# Design review: a nanobody against the acidic helix of PurS

D58 is the residue to know first. It sits on a helix of the target, with D54 one turn before it and D61 about one turn after, so the binder faces a row of negative charge. Beside the helix lie a strand carrying Y76, V78 and E79, and a loop containing M51.

The target is the PurS subunit of phosphoribosylformylglycinamidine synthase from Halobacteria, part of an enzyme in purine synthesis. Every binding outcome below comes from a computed prediction about the interface, and the structures are modelled too; nothing was measured. Whether any of these designs binds is unknown.

Target sequence: MAAYTASVTVRLKPGVLDPEAETTKRALERLDFELEGLRSADRFEIDMEAMSADAAADRADAMATRLLANPTIHDYTVEVDPAETKPTQAEPTSADPASVDPTDADPASEVPEEETPR

The binder is a nanobody, numbered sequentially along its chain.

Starting design: QVQLQESGGGLVQPGGSLRLSCAASGDTISNAAVGWYRQSPGKQRELVATISRSGTPIHVYSVKGRFTISRENAKNAWYLQMNSLKPEDTGVYYCHAHFGDRDESWGQGTQVTVSS

Predicted structure:
Amino acid sequence: MAAYTASVTVRLKPGVLDPEAETTKRALERLDFELEGLRSADRFEIDMEAMSADAAADRADAMATRLLANPTIHDYTVEVDPAETKPTQAEPTSADPASVDPTDADPASEVPEEETPR
Amino acid sequence: QVQLQESGGGLVQPGGSLRLSCAASGDTISNAAVGWYRQSPGKQRELVATISRSGTPIHVYSVKGRFTISRENAKNAWYLQMNSLKPEDTGVYYCHAHFGDRDESWGQGTQVTVSS
Repeated sequence: MAAYTASVTVRLKPGVLDPEAETTKRALERLDFELEGLRSADRFEIDMEAMSADAAADRADAMATRLLANPTIHDYTVEVDPAETKPTQAEPTSADPASVDPTDADPASEVPEEETPR
Repeated sequence: QVQLQESGGGLVQPGGSLRLSCAASGDTISNAAVGWYRQSPGKQRELVATISRSGTPIHVYSVKGRFTISRENAKNAWYLQMNSLKPEDTGVYYCHAHFGDRDESWGQGTQVTVSS
């Protein structure tokens, strides 16, 4: 048994209308970006244990055919990464409290307090 | 008991093509996920491509667009068409079949050498 990450990418077949993609394209054009087209896809990254890489791929394909994709309107692809490339997420055991300074990070847009009335 | 035999390996120049074949005997592959692995010198054996039991081909990124796996259940065989070969594709190629969660079979390997 070894660990694998299988990636299933699901997209609409050619010729299937995608109103949300069109809405997104028009929103980008309103922001003054030039583009000829826009398509989107769903990507599922599935962590599993399997006896081999092709066993992991076969299981991920079964997930795609049974749930993740609708064969009438979707195409999908499956990729499998070997277990030795674990990205660990850098959260091993050090739940580091010194990272308490997240205030200077991204939530600066969450500072509506300058409206503190009296 | 399933036995697998590879064929089609050899020496080829960069940019060339080879077609590997795997023939299975002893049982049908219609209920198996089948595939190809390779082992380069000094490296672990790694998956190259597989076809699921439902017929979905899956290629690793490094060979996508250059290699094509296919299967013929009626002939109990599957194939790897290798185009645009590069020196880094050099290695021993093994066919592999996986029957459910516990049964697998390996071929003996065929050498592919890409060298000018």

In the starting model, the binder's CDR2 did much of the work. R53 formed a salt bridge with the target's D58, and its backbone hydrogen-bonded to the same residue. S52, S54 and T56 hydrogen-bonded to D61, T50 lay against D54, and I58 rested on A57 and V78. From the framework, Y37 hydrogen-bonded to D54 and to the backbone of A53 and D54, while K64 paired with E79. In CDR3, H96 hydrogen-bonded to D54 and H98 touched A55.

## Trial 1: S to G at position 52, R to S at position 53, S to E at position 54

The predicted effect of these three CDR2 mutations on binding was unfavorable, by a large margin, and the starting design remained the working design. Before the change, S52 and S54 hydrogen-bonded to the target's D61, and R53 held D58. The variant gave no placement reliable enough to read new contacts from. A likely reason is charge: the trio removed a positive side chain and added a negative one beside an acidic helix. The mutations came together, so their shares cannot be separated.

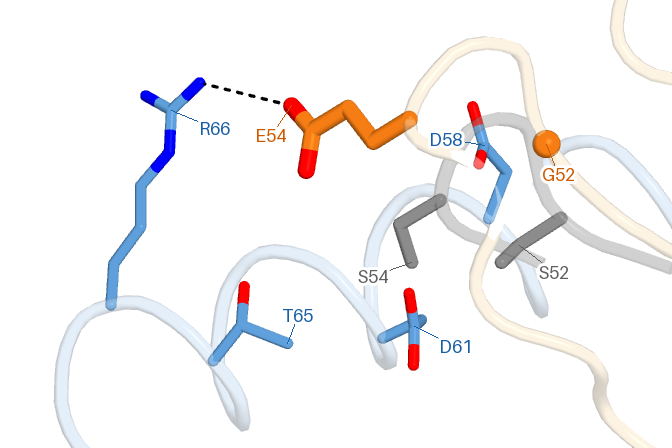
S to E at position 54 and S to G at position 52 near the target's D58 and D61, with the old side chains in gray, the new ones in orange and the target's residues in blue. The close-ups each come from a single predicted structure, whose polar contacts are dashed; the text counts only contacts that most of the models share.

## Trial 2: R to Y at position 53

Against the target, the Y53 variant was predicted to perform far worse than the working design, which stayed as it was. R53, in CDR2, had contributed a salt bridge, side-chain packing and a backbone hydrogen bond, all to D58. No dependable pose emerged with tyrosine there. Tyrosine is large and can form hydrogen bonds, but it is neutral, so the probable cost was the lost charge pairing with D58. This mutation was made alone, so the predicted loss belongs to it.

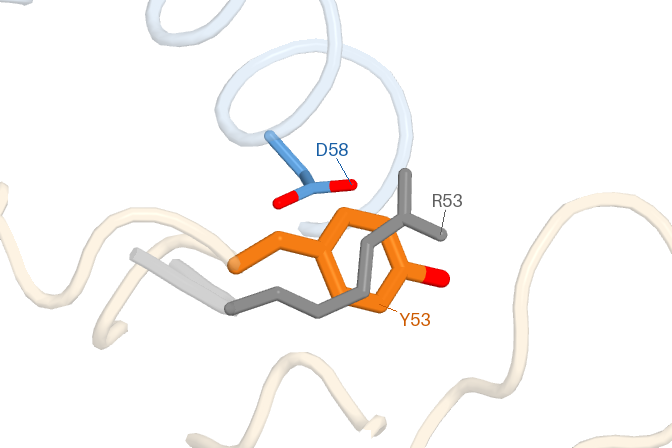
R to Y at position 53, laid onto the earlier design's pose, with the target's D58.

## Trial 3: S to T at position 52

Within the binder's CDR2, S to T at position 52 was predicted to favor binding to the target, a plain gain, and T52 was carried forward. Both side chains packed against D58 and D61 and hydrogen-bonded to D61. Threonine keeps serine's hydroxyl and adds a methyl group, which may fill the space there a little better. The pose also shifted, and I58's contact with A57 and K64's salt bridge with E79 dropped out of the model. Those losses do not explain a gain.

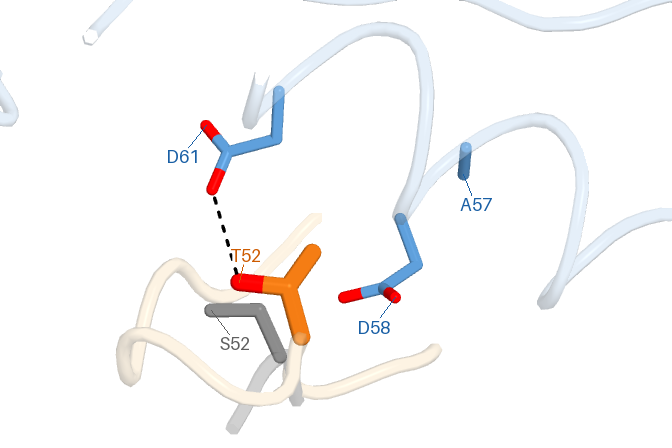
S to T at position 52, with the old binder laid onto the new pose, beside the target's A57, D58 and D61.

## Trial 4: G to E at position 35

The target bound by the E35 variant was modelled as associating far less readily than with the working design, so G35 was kept. This CDR1 glycine made only marginal contact with the target's D54. The variant produced no pose firm enough to interpret. Glutamate is both bulky and negative, and either property could be expected to fit badly near D54.

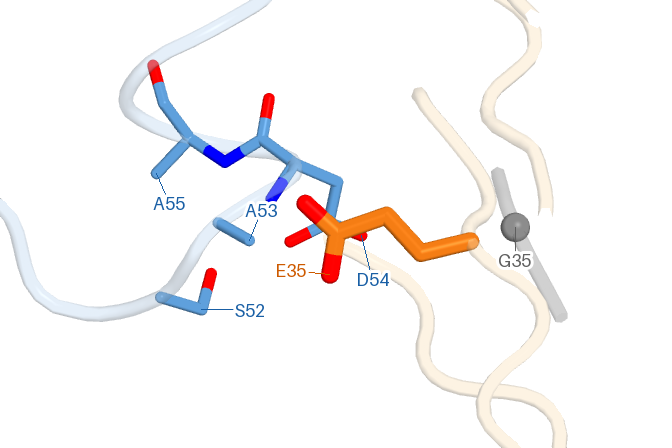
G to E at position 35, laid onto the earlier design's pose, near the target's S52, A53, D54 and A55.

## Trial 5: S to G at position 54, H to V at position 98

Mutant S54G with H98V: target binding was predicted to be enhanced, plainly, and both mutations entered the working design. By this point S54, in CDR2, made only slight contact with D61, and G54 did the same. In CDR3, V98 kept the packing on A55 that H98 had provided. Valine's nonpolar side chain is a natural match for alanine, which may have helped. The pair was tested together, so neither mutation can claim the gain.

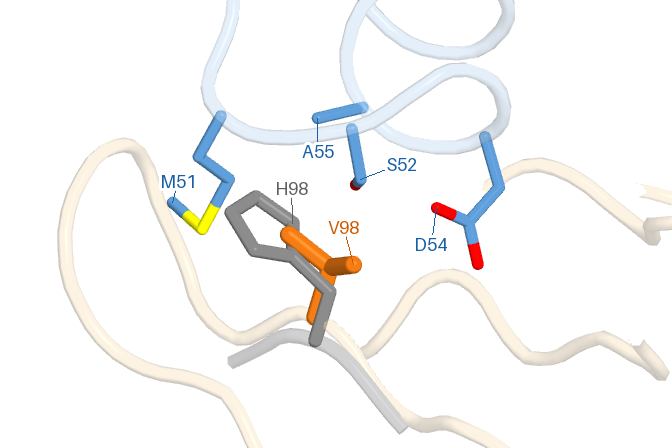
H to V at position 98 near the target's M51, S52, D54 and A55.

## Trial 6: R to Y at position 53, I to Y at position 58

The predicted effect of this CDR2 pair on binding was unfavorable, again by a large margin, and the working design did not change. R53 still held D58 through its salt bridge, packing and backbone hydrogen bond, while I58 lay against V78 on the neighboring strand. The variant yielded no trustworthy pose. Loss of the positive charge at position 53 is a sufficient suspect, since the same mutation had failed alone in trial 2. What tyrosine did at position 58 stays unresolved.

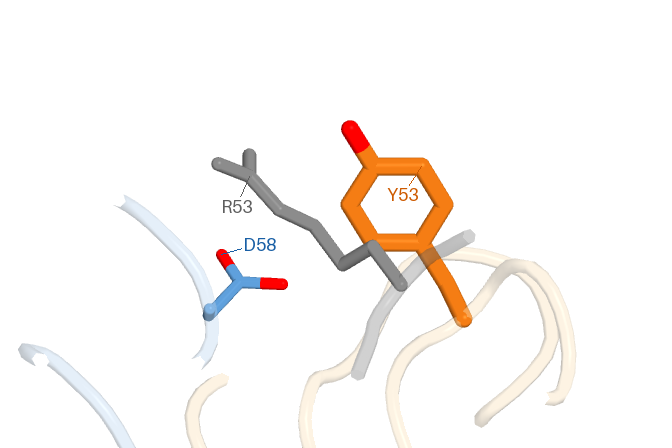
R to Y at position 53, laid onto the earlier design's pose, with the target's D58.

## Trial 7: A to P at position 33

Against the target, the P33 variant was predicted to perform on par with the working design, and A33 was retained. This CDR1 residue packed on D58 before the change, and proline did so afterward. Both side chains are small and nonpolar, which fits the unchanged contact and the level result.

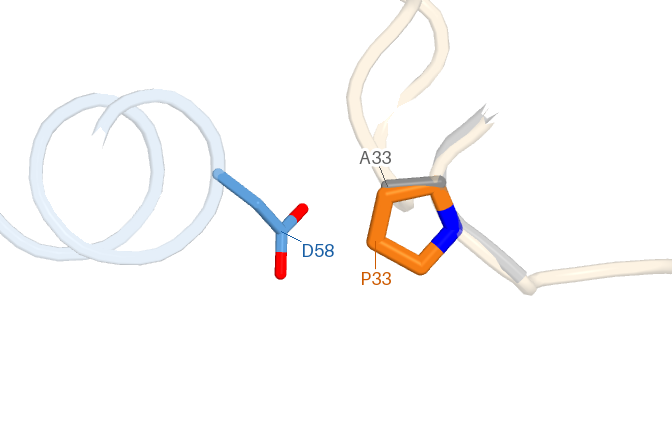
A to P at position 33, with the old binder laid onto the new pose, beside the target's D58.

## Trial 8: A to P at position 33, I to V at position 58, R to S at position 102

Together, these mutations in the binding region were predicted to favor binding to the target, a plain gain, and all three were carried forward. P33 again packed on D58. In CDR2, V58 kept the contact with V78 and added one with E79. In CDR3, position 102 touched M51 only marginally, as arginine or as serine. L47's packing on D54 was lost. The smaller valine may have settled better against the strand, but the trial does not separate it from the R102 change. Proline alone had been neutral.

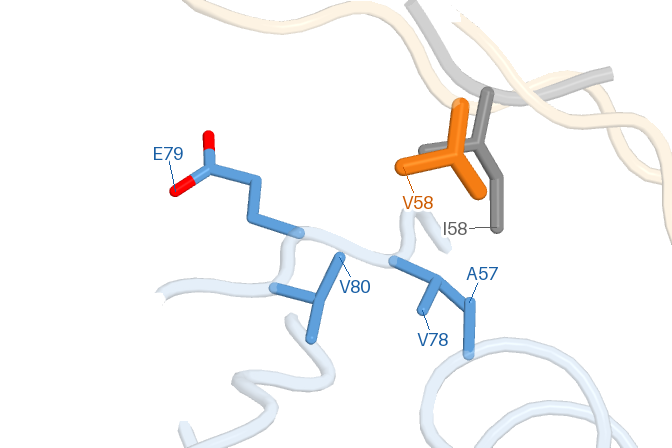
I to V at position 58 beside the target's A57, V78, E79 and V80.

## Trial 9: R to Q at position 53, T to S at position 56

The target bound by this double CDR2 variant was modelled as associating far less readily than with the working design, which was left alone. Q53 kept the backbone hydrogen bond to D58 but lost the salt bridge and the packing. S56 still hydrogen-bonded to D61, without T56's hydrogen bond to Y76 or its packing on D61. L47 regained contact with D54. Glutamine is polar but uncharged, so the missing salt bridge is a plausible main cost, though the contribution of T56S is not isolated.

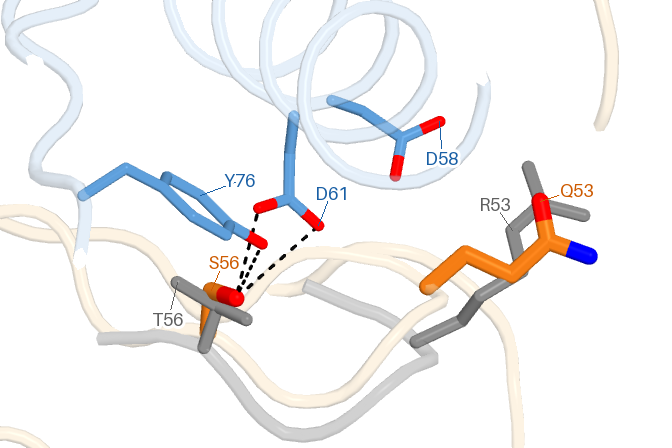
T to S at position 56 and R to Q at position 53, with the old binder laid onto the new pose, near the target's D58, D61 and Y76.

## Trial 10: P to I at position 33, T to S at position 52, D to N at position 101

Mutant P33I, T52S and D101N: target binding was predicted to be strongly diminished, and none of the three was kept. P33 had packed on D58, T52 had packed on D58 and D61 with a hydrogen bond to D61, and D101 in CDR3 had only grazed M51. The variant gave no usable pose. Isoleucine is bulkier than proline and serine lacks threonine's methyl, but the contacts cannot show which change mattered.

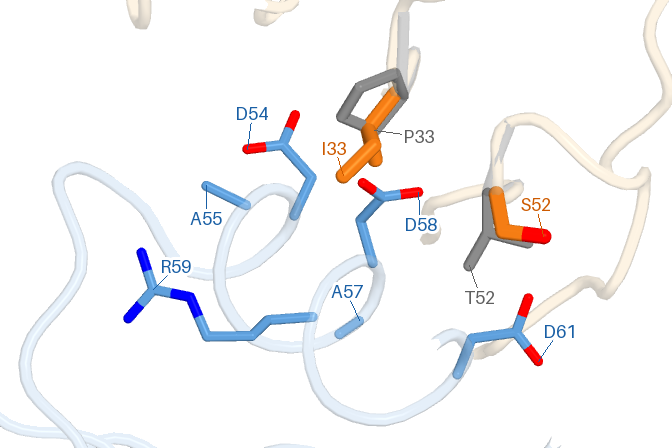
P to I at position 33 and T to S at position 52, laid onto the earlier design's pose, near the target's D54, A55, A57, D58, R59 and D61.

## Trial 11: T to V at position 50, G to K at position 54, S to T at position 102

The predicted effect of this trio on binding was unfavorable, by a large margin, and the working design stood. T50, in CDR2, had packed on D54; G54 and S102 had made only slight contact with D61 and M51. No reliable pose was found. Lysine's positive charge might have been expected to suit D61, yet it did not rescue the combination. Valine lacks threonine's hydroxyl, a possible disadvantage beside D54, but no single mutation can be blamed.

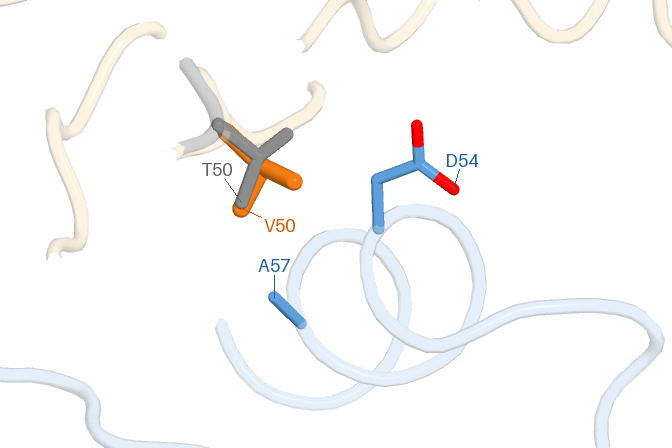
T to V at position 50, laid onto the earlier design's pose, near the target's D54 and A57.

## Trial 12: I to V at position 29, T to S at position 52

Against the target, this variant was predicted to perform worse than the working design, a plain loss, and T52 and I29 stayed. Position 29, in CDR1, had no steady contact with the target before or after. S52 kept all of T52's listed contacts: packing on D58 and D61, and the hydrogen bond to D61. The contacts therefore do not explain the loss. It does agree with trial 3, where the threonine methyl appeared useful.

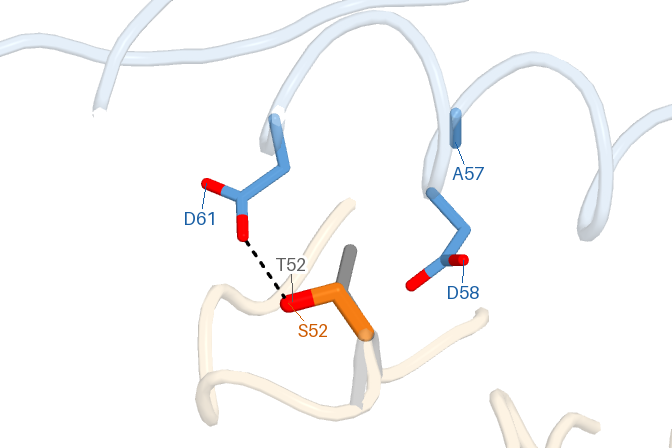
T to S at position 52 beside the target's A57, D58 and D61.

## Trial 13: T to N at position 52, G to R at position 54, E to G at position 104

These mutations within the binding region were predicted to disfavor binding to the target, by a large margin, and the working design was unchanged. T52 had held D58 and D61, G54 had lightly touched D61, and E104 in CDR3 had packed on M51. The variant lacked a dependable pose. Glycine has no side chain with which to replace E104's packing, which may be part of the cost. As in trial 11, a positive side chain at position 54 did not rescue its combination.

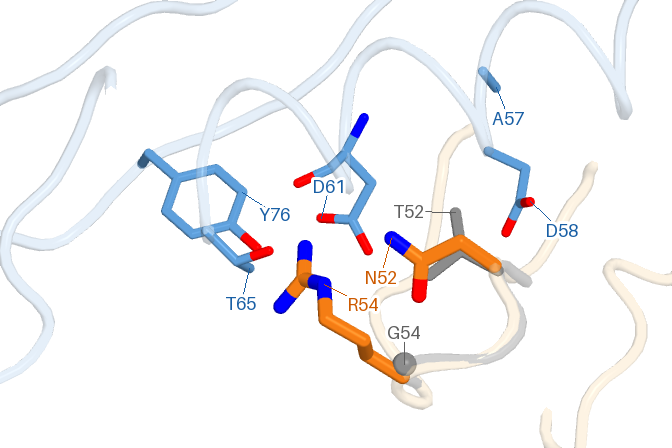
T to N at position 52 and G to R at position 54, laid onto the earlier design's pose, near the target's A57, D58, D61, T65 and Y76.

## Trial 14: D to S at position 101, E to D at position 104

The target bound by this CDR3 variant was modelled as associating less readily than with the working design, a plain loss, so D101 and E104 remained. S101 grazed M51 just as D101 had, and D104 still packed on M51. The contacts leave the result unexplained. Aspartate is shorter than glutamate, which could weaken the fit, but the two mutations were not tested apart.

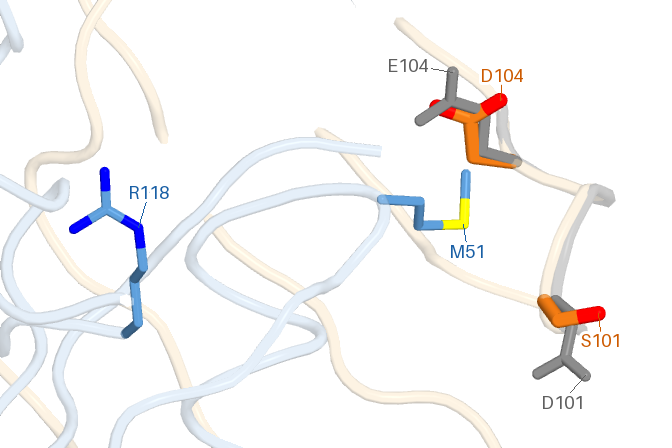
E to D at position 104 and D to S at position 101 near the target's M51 and R118.

## Trial 15: V to I at position 58

Mutant V58I: target binding was predicted to be diminished, plainly, and V58 was kept. Isoleucine still packed on V78 but lost V58's contact with E79. Nearby, T56 lost its hydrogen bond to Y76 and K64 its salt bridge with E79, while L47 gained packing on D54. Isoleucine is one carbon larger, and that extra bulk may have disturbed its polar neighbors. As a single mutation, this gives direct support for valine here.

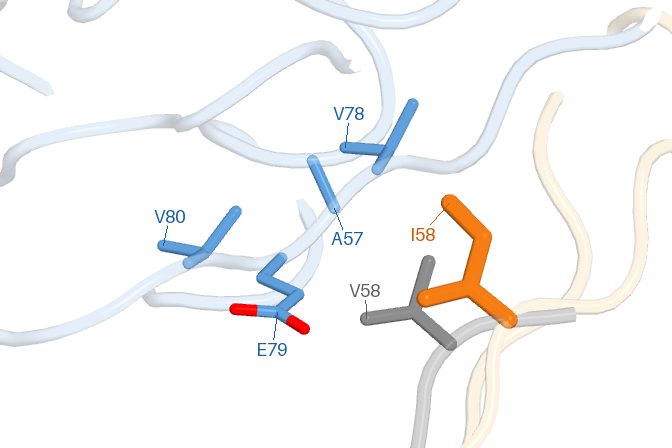
V to I at position 58 beside the target's A57, V78, E79 and V80.

## Trial 16: T to I at position 50

The predicted effect of T to I at position 50 on binding was unfavorable, by a large margin, and T50 stayed. I50 touched more of the helix than T50 had, reaching A53 and A57 as well as D54, and P33, T52 and T56 each gained packing. Yet Y37 lost its hydrogen bonds to the backbone of A53 and D54, and V98 lost A55. The larger, nonpolar side chain probably bought its packing at the expense of better polar contacts.

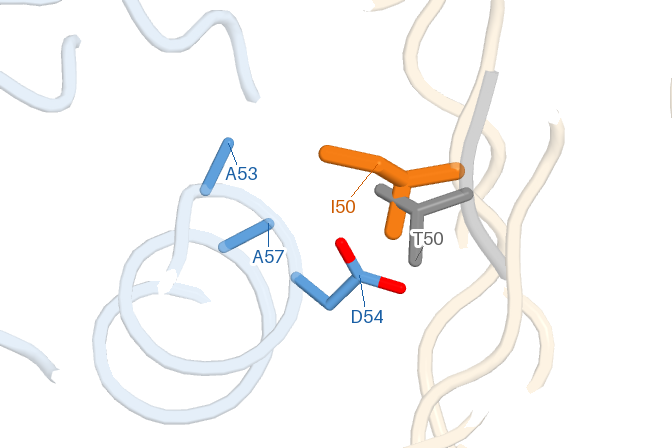
T to I at position 50 near the target's A53, D54 and A57.

## Trial 17: R to N at position 53, V to L at position 58

Against the target, this CDR2 double variant was predicted to perform far worse than the working design, which was retained. N53 kept the backbone hydrogen bond to D58 but lost the salt bridge and packing. L58 maintained V58's contacts with V78 and E79. The visible damage was thus at position 53, where asparagine is shorter and uncharged, although leucine's own effect was not isolated.

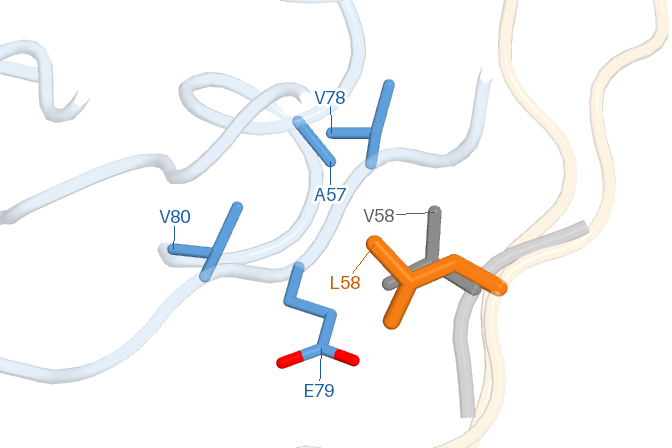
V to L at position 58 beside the target's A57, V78, E79 and V80.

## Trial 18: R to H at position 53, E to M at position 104

This pair, in CDR2 and CDR3, was predicted to disfavor binding to the target, a plain loss, and neither mutation was adopted. H53 kept only the backbone hydrogen bond to D58. M104 made slight contact with M51 and S52 where E104 had packed on M51. Histidine is smaller than arginine and often neutral, so a weaker hold on D58 is a reasonable inference. The share due to methionine is unknown.

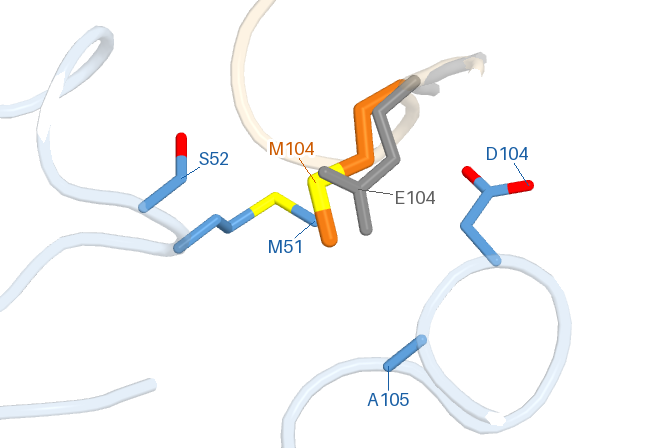
E to M at position 104, with the old binder laid onto the new pose, near the target's M51, S52, D104 and A105.

## The design that stood at the end

The best design was the one reached in trial 8, carrying P33, T52, G54, V58, V98 and S102. It was predicted to bind far better than the starting design, and its modelled interface was confident.

Final design: QVQLQESGGGLVQPGGSLRLSCAASGDTISNAPVGWYRQSPGKQRELVATITRGGTPVHVYSVKGRFTISRENAKNAWYLQMNSLKPEDTGVYYCHAVFGDSDESWGQGTQVTVSS

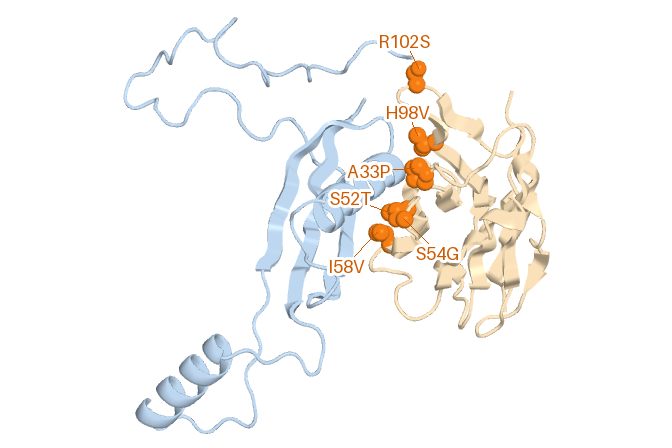
The whole final complex, with the target in pale blue, the binder in pale orange and the side chains that differ from the start as orange spheres.

## What this target wants from a binder

The predictions favor, above all, arginine at position 53, facing D58. Tyrosine failed there alone, and serine, glutamine, asparagine and histidine all appeared in losing combinations. Where a pose could be read, the backbone hydrogen bond survived but the salt bridge did not, so the backbone contact alone seems insufficient.

Around that anchor, small side chains with a hydroxyl look best. Threonine at position 52 beat serine in a direct comparison; glycine and asparagine were tried only in losing groups. Threonine at position 50 should stay, since isoleucine was strongly unfavorable despite its added packing. T56 is worth keeping for its contacts with D61 and Y76, though it was never tested alone.

Against V78 and E79, position 58 favors compact, nonpolar valine over isoleucine. Leucine and tyrosine remain unresolved because R53 changed alongside them. Position 33 accepts alanine or proline equally. Valine at 98 and glycine at 54 arrived together in a gain, so their separate worth is uncertain. Glutamate at 104 is best left in place, as every variant that replaced it lost, always in company.

What to avoid is added negative charge or bulk near D54, as glutamate at position 35 showed. Extra positive charge is no sure remedy either: lysine and arginine at position 54 both sat in losing groups. Y37, K64 and H96 were never varied, but their polar contacts with the helix and strand are good reasons to preserve them.